# Editing a minibinder against the MGS-like domain of PurH

The target is the MGS-like domain of the bifunctional purine biosynthesis protein PurH from Thermosynechococcus vestitus.

Target sequence: MGRMALLSTSNKQGLVELARALVQEFGFTLLSSGGTAKALQTAGIPVTTVSEYTGAPEILGGRVKTLHPKIHGGILARRDRPQDEADLQAQAIHPIDLVVVNLYPFAETIAQPNVTLAEAIEQIDIGGPTLIRAAAKNHAHVTVLV

Starting binder sequence: STKYAIAIYLYLTYKPKNLSDEQLKKAIKEGARIYGDDDDSEERIDKIAEIVKNNSLTDILRMALESN

All structures here are modeled, so every effect on binding is a prediction, not a measurement.

## Trial 1: Y11W

Problem: What happens when binder Tyr11, in helix 1, becomes the larger tryptophan?

Solution: Y11W is expected to reduce affinity. Tyrosine only grazes target Gly14, and tryptophan only grazes target Gln13 and Glu17. The larger ring apparently adds bulk without finding a surface to cover. The starting sequence remains the working design.

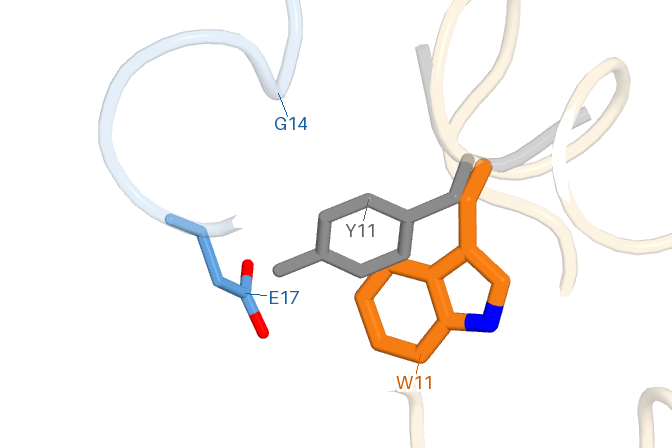
Y11W with target Gly14 and Glu17, showing the old side chain in gray, the new one in orange and target residues in blue. The close-ups each come from a single predicted structure, whose polar contacts are dashed; the text counts only contacts that most of the models share.

## Trial 2: K15S and L57I

Problem: How does the binder fare with serine at loop position 15 and isoleucine at position 57 in helix 4?

Solution: Together, K15S and L57I are predicted to be deleterious, and neither is kept. Lys15 rests against target Gln13, whereas serine hydrogen-bonds to it. Ile57, like leucine, lies against target Glu17 and Leu18. Lost lysine packing or altered branching could be responsible.

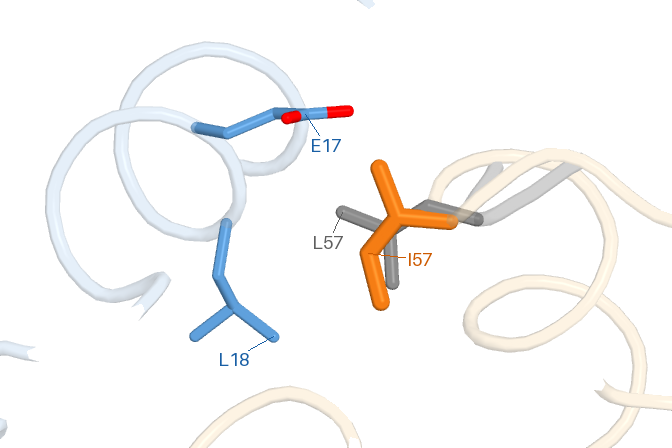
L57I beside target Glu17 and Leu18.

## Trial 3: A64L

Problem: What follows from enlarging binder Ala64, in helix 4, to leucine?

Solution: A64L is predicted to stabilize the complex and enters the working design. Alanine scarcely reaches target Leu145, while leucine packs against it, plausibly burying more nonpolar surface. Elsewhere, binder Tyr14 gains a backbone hydrogen bond to target Gln13, although binder Ile34 and Leu65 lose their packing with target Val146 and Leu98, respectively.

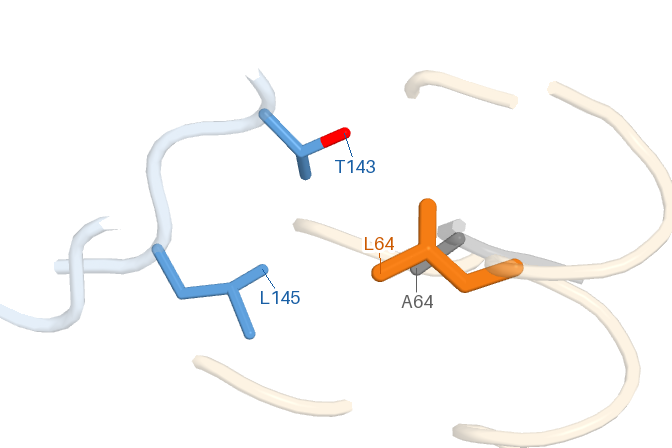
A64L with target Thr143 and Leu145.

## Trial 4: L57H

Problem: What does histidine do in place of binder Leu57 in helix 4?

Solution: L57H is expected to reduce affinity sharply and is dropped. Leucine sits against target Glu17 and Leu18, but the histidine variant cannot be placed reliably, so its contacts are unknown. A polar ring may be a poor partner for the target's nonpolar Leu18.

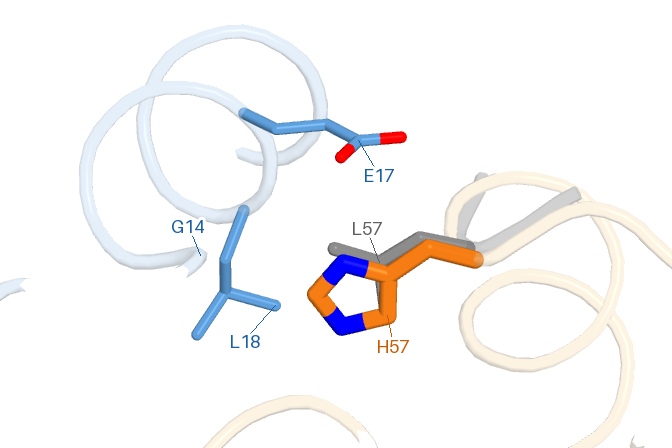
L57H with target Gly14, Glu17 and Leu18.

## Trial 5: L65V

Problem: How does valine compare with leucine at binder position 65, in helix 4?

Solution: L65V is predicted to destabilize the complex and is not kept. Leucine nestles against target Phe26 and Phe28, whereas valine only brushes target Arg3 and Phe26. Valine seems too short for this aromatic patch, and a new backbone hydrogen bond from binder Tyr11 to target Gln13 does not compensate.

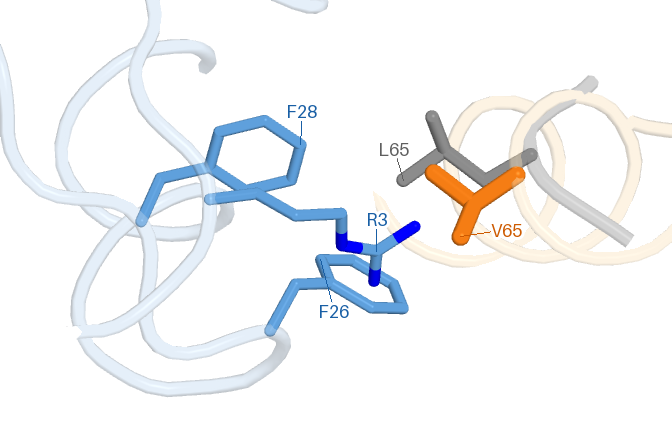
L65V near target Arg3, Phe26 and Phe28.

## Trial 6: L65F

Problem: How does phenylalanine compare with leucine at the same position?

Solution: L65F is expected to enhance affinity and joins A64L in the working design. The ring retains contact with target Phe26 and Phe28 and also reaches target Leu22. Taken with the valine result, this suggests that the patch rewards a large hydrophobic side chain.

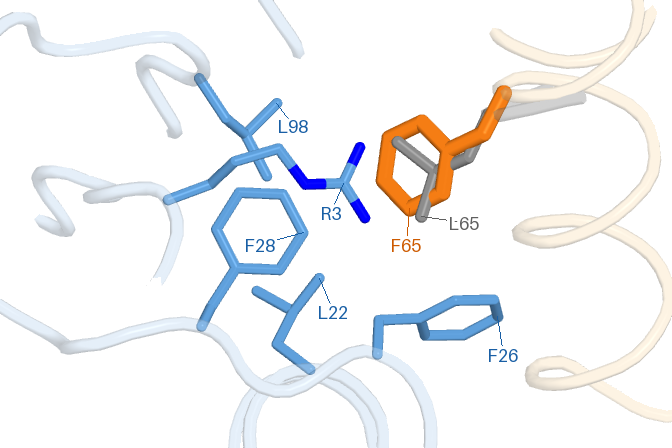
L65F among target Arg3, Leu22, Phe26, Phe28 and Leu98.

## Trial 7: I60T

Problem: What is the effect of turning binder Ile60, in helix 4, into the smaller, polar threonine?

Solution: I60T is predicted to be strongly deleterious and is discarded. Neither residue has a lasting contact with the target, yet the binder shifts. Its Tyr9 and Leu61 lose their packing with target Val146 and Leu22, respectively, and its Tyr14 loses the backbone bond to target Gln13. Ile60 may support the fold that positions these residues.

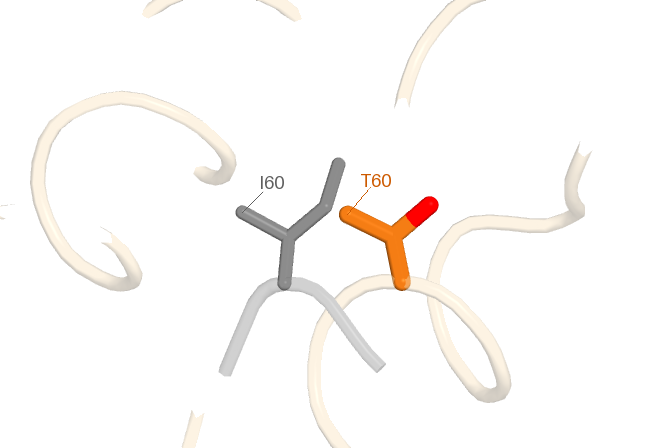
I60T, with no target residue near enough to show.

## Trial 8: Y35F

Problem: What happens when binder Tyr35, in helix 2, has its hydroxyl removed?

Solution: Y35F is expected to reduce affinity, so tyrosine stays. Tyr35 both packs against target Val146 and hydrogen-bonds to its backbone. Phenylalanine contacts target Leu145 and Val146 but cannot make that bond, which appears to be worth more than the added packing.

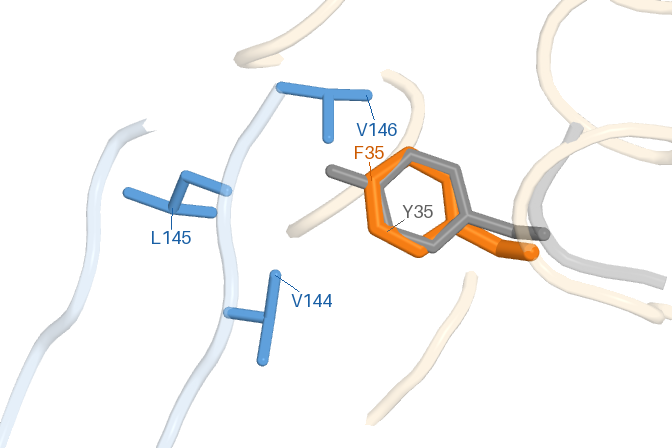
Y35F alongside target Val144, Leu145 and Val146.

## Trial 9: R44Y and E50K

Problem: In binder helix 3, what comes of changing Arg44 to tyrosine and Glu50 to lysine?

Solution: R44Y with E50K is predicted to be roughly neutral, and the working design is unchanged. Neither position engages the target consistently before or after, which probably explains why these changes in charge are tolerated together.

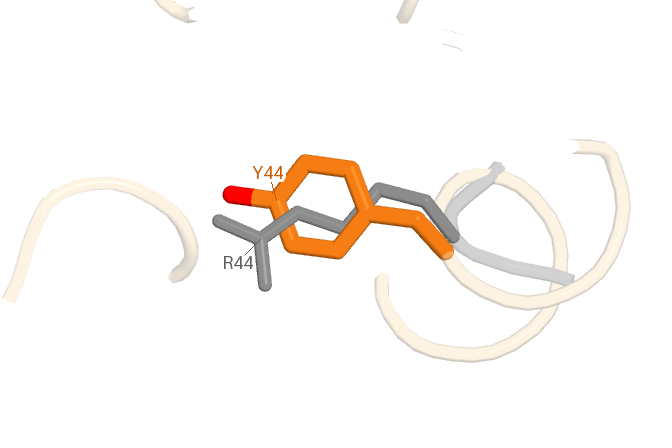
R44Y, with no target residue within drawing range.

## Trial 10: Y9F

Problem: How does the complex respond when binder Tyr9, in helix 1, becomes phenylalanine?

Solution: Y9F is predicted to destabilize the complex greatly and is rejected. Both rings lie against target Val146, but binder Leu64 loses its packing with target Leu145. The hydroxyl seems important, though the contacts at position 9 do not show why.

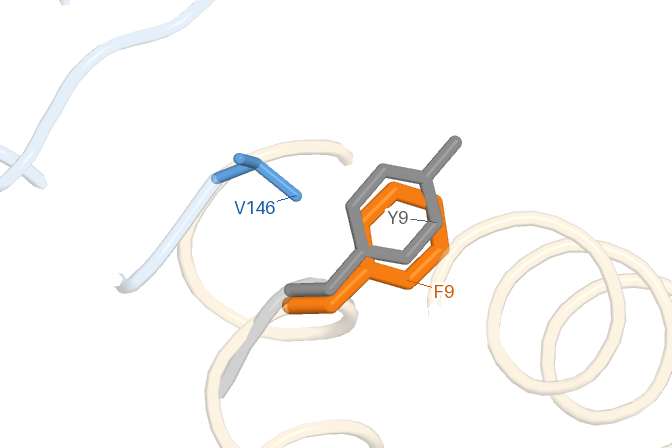
Y9F next to target Val146.

## Trial 11: L12V and F65Y

Problem: What results from valine at binder position 12 in helix 1, combined with tyrosine at position 65 in helix 4?

Solution: L12V and F65Y together are expected to reduce affinity substantially, and both are dropped. Val12 keeps leucine's contact with target Leu18 and adds packing and a backbone-to-backbone hydrogen bond with target Gly14. Tyr65 retains target Phe26 and Phe28 but loses Leu22. Binder Tyr14, Thr58 and Leu64 also lose their respective interactions with target Gln13, Phe26 and Leu145. This trial alone cannot apportion the cost.

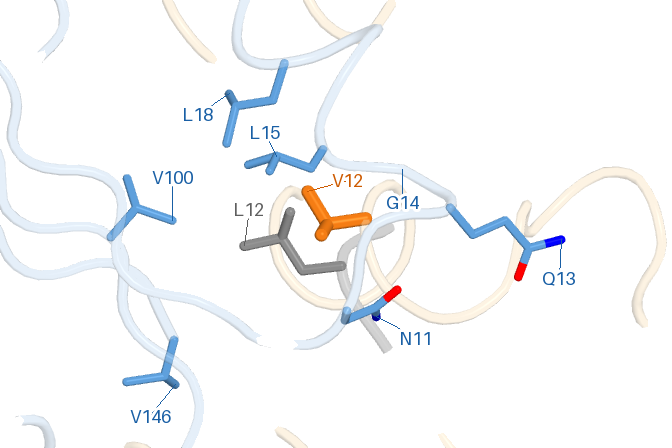
L12V with target Asn11, Gln13, Gly14, Leu15, Leu18, Val100 and Val146.

## Trial 12: I8L and K15R

Problem: What if binder Ile8, in helix 1, becomes leucine while loop residue Lys15 becomes arginine?

Solution: I8L with K15R is predicted to be highly deleterious and is not carried forward. Position 8 still meets target Leu145, while position 15 trades packing against target Gln13 for a salt bridge with target Glu17. Binder Leu12 gains contact with target Gly14, but binder Tyr14, Leu61 and Leu64 lose their respective interactions with target Gln13, Leu22 and Leu145. These scattered losses may outweigh the new charge pair.

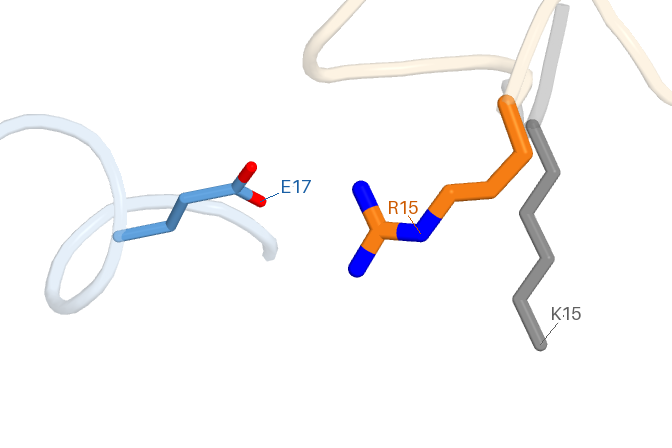
K15R with target Glu17, the old binder overlaid on the new pose.

## Trial 13: Y9M and I34Y

Problem: How does the binder fare with methionine at position 9 in helix 1 and tyrosine at position 34 in helix 2?

Solution: Y9M and I34Y are jointly predicted to destabilize the complex severely, and neither is kept. Met9 retains target Val146 and adds target Leu103 and Phe106, while Tyr34 settles against Val146, which isoleucine only skimmed. The binder moves, bringing its Leu12 against target Gly14 and its Thr13 to target Gln13 and Pro105. Meanwhile, binder Ile8, Tyr14 and Leu57 lose their respective interactions with target Leu145, Gln13 and Leu18. The new contacts apparently displace more valuable ones.

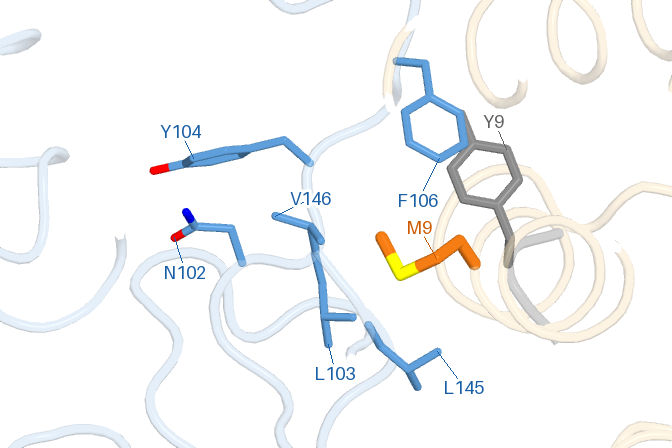
Y9M with target Asn102, Leu103, Tyr104, Phe106, Leu145 and Val146.

## Trial 14: F65Y

Problem: What does adding a hydroxyl to binder Phe65 do on its own?

Solution: F65Y is expected to reduce affinity greatly, so phenylalanine stays. Tyrosine again keeps target Phe26 and Phe28 but loses Leu22. The losses at binder Tyr14, Thr58 and Leu64 recur, despite a new backbone bond between binder Leu12 and target Gln13. A hydroxyl is probably costly to bury in this hydrophobic patch, and it could suffice to explain trial 11.

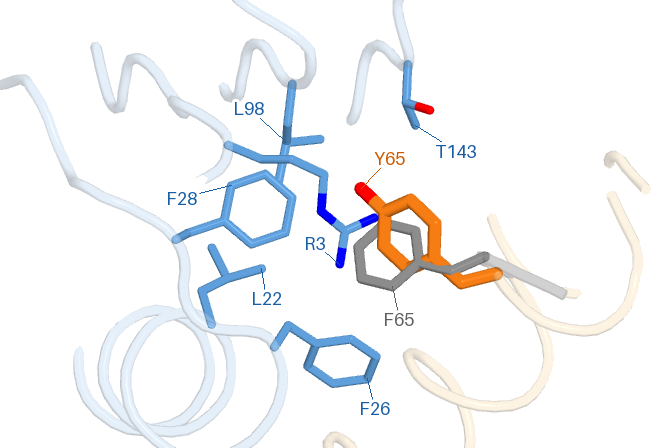
F65Y among target Arg3, Leu22, Phe26, Phe28, Leu98 and Thr143.

## Trial 15: Y11I

Problem: What follows when isoleucine replaces binder Tyr11 in helix 1?

Solution: Y11I is predicted to be strongly deleterious and is set aside. Tyrosine lightly touches target Gln13, Gly14 and Glu17, whereas isoleucine makes no persistent contact. Binder Tyr14 loses its bond to target Gln13, and binder Leu64 its packing with target Leu145. Since tryptophan also fares worse, tyrosine's particular shape may help seat the binder.

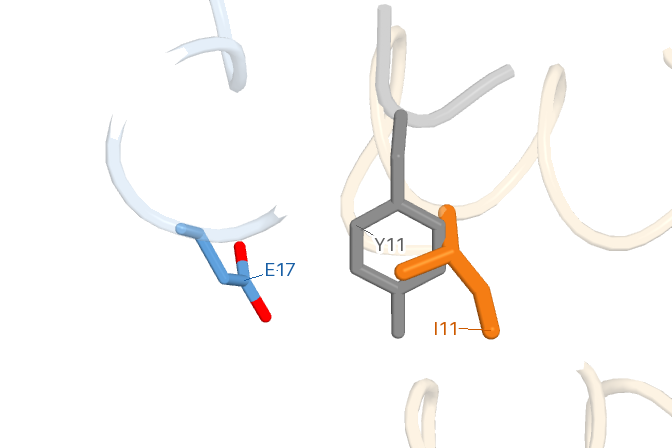
Y11I with target Glu17.

## Trial 16: Y11S and R62M

Problem: What happens with serine at binder position 11 and methionine at position 62 in helix 4?

Solution: Y11S with R62M is expected to reduce affinity sharply, and the pair is discarded. In the working design, Tyr11 grazes target Gln13, Gly14 and Glu17, while Arg62 forms a salt bridge with target Glu25 and leans on target Phe26. The variant yields no trustworthy placement. Losing the ring, the charge or both could account for this.

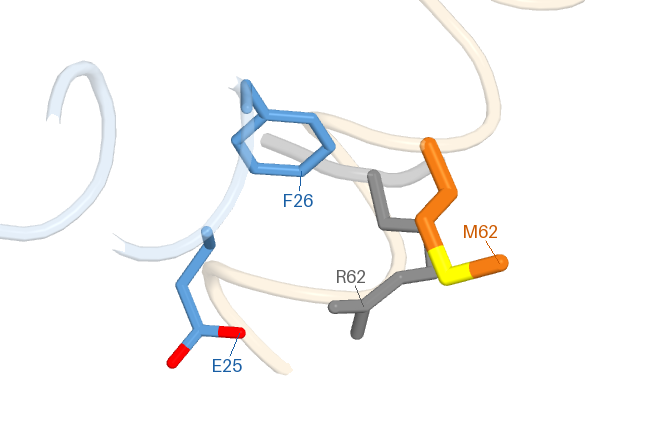
R62M with target Glu25 and Phe26.

## Trial 17: T13H and N68Q

Problem: What comes of changing binder Thr13, in helix 1, to histidine and the terminal loop residue Asn68 to glutamine?

Solution: T13H with N68Q is predicted to be beneficial, and both enter the working design. His13 keeps threonine's glancing contacts with target Asn11 and Gln13 and also brushes target Asn102 and Val146. Gln68 hydrogen-bonds to target Thr143, as asparagine did. Longer reach may help, but these modest differences do not clearly explain the gain or single out either edit.

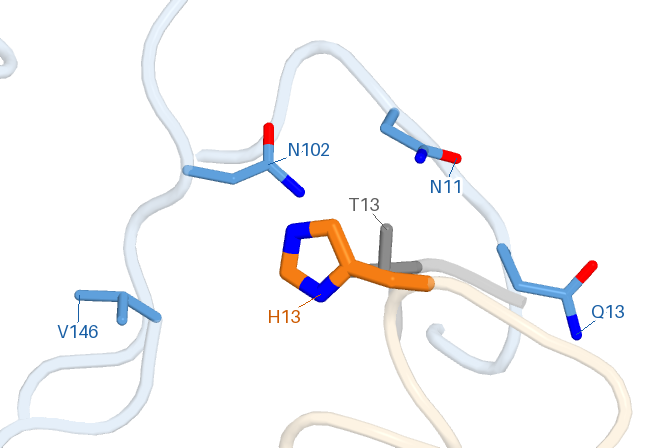
T13H with target Asn11, Gln13, Asn102 and Val146.

## Trial 18: Y14I

Problem: How does isoleucine perform in place of the binder's loop residue Tyr14?

Solution: Y14I is predicted to destabilize the complex greatly and is not kept. The backbone hydrogen bond to target Gln13 gives way to a faint contact, and binder Tyr9 loses its packing with target Val146. Isoleucine branches close to the backbone, which may disturb the loop's shape.

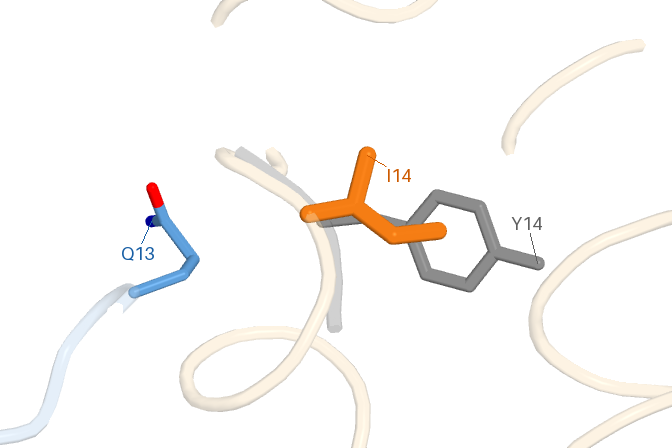
Y14I near target Gln13.

## Trial 19: Y14L

Problem: How does leucine perform at the same loop position?

Solution: Y14L is expected to reduce affinity, though less than Y14I, and tyrosine stays. Leucine preserves the backbone bond to target Gln13, perhaps because it branches farther out. The remaining penalty suggests a role for the tyrosine side chain that the contacts do not reveal.

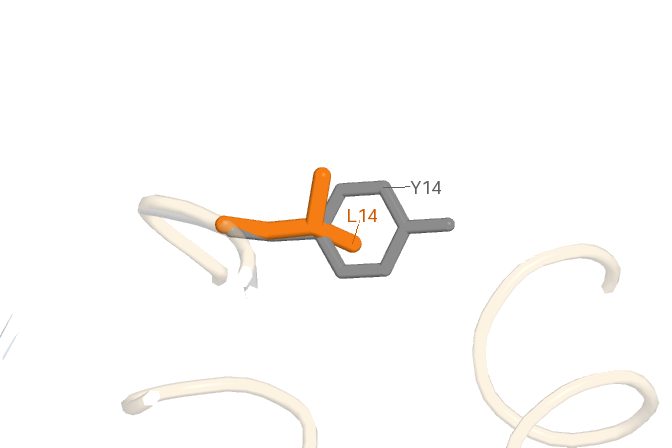
Y14L, with no target residue close enough to appear.

## The final design

The best design overall comes from trial 17 and carries T13H, A64L, L65F and N68Q. Together these edits are expected to enhance affinity greatly over the start, and the interface is modeled with confidence.

Final binder sequence: STKYAIAIYLYLHYKPKNLSDEQLKKAIKEGARIYGDDDDSEERIDKIAEIVKNNSLTDILRMLFESQ

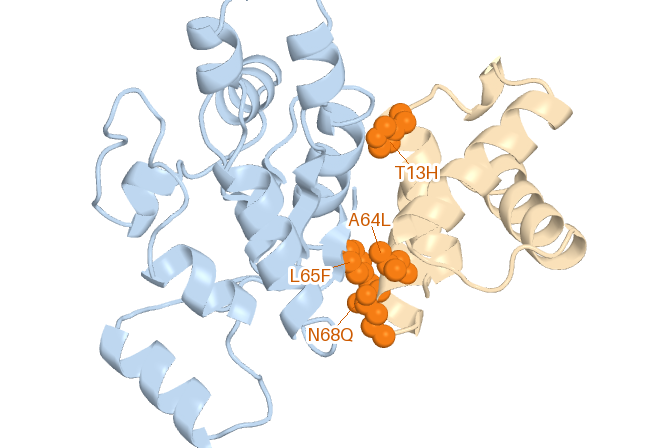
The final complex, with the target in pale blue, the binder in pale orange and the side chains changed from the start as orange spheres.

## What this target wants from a binder

The predictions favor hydrophobic coverage of target Leu18, Leu22, Phe26 and Phe28, supplied by binder Leu12, Leu57, Leu61 and Phe65. Position 65 does best with a large ring that lacks a hydroxyl. Alongside, binder Thr58 and Arg62 meet target Glu25 and Phe26, with arginine providing a complementary charge.

Around target Leu145 and Val146, the models favor binder Ile8 and tyrosines at positions 9 and 35, each tyrosine with its hydroxyl intact. Leucine is preferred to alanine at position 64, although its packing with target Leu145 is not among the final design's main contacts. Hydrogen bonds tie binder Tyr35 to the backbone of target Val146, binder Tyr14 to target Gln13, and binder Gln68 to target Thr143. His13 and Gln68 are supported only as a pair.

The predictions disfavor histidine at binder position 57, valine or tyrosine at 65, and isoleucine or leucine at 14. They also favor keeping binder Tyr11 and Ile60, which matter despite little or no target contact, and avoiding edits that win new contacts by giving up the established ones.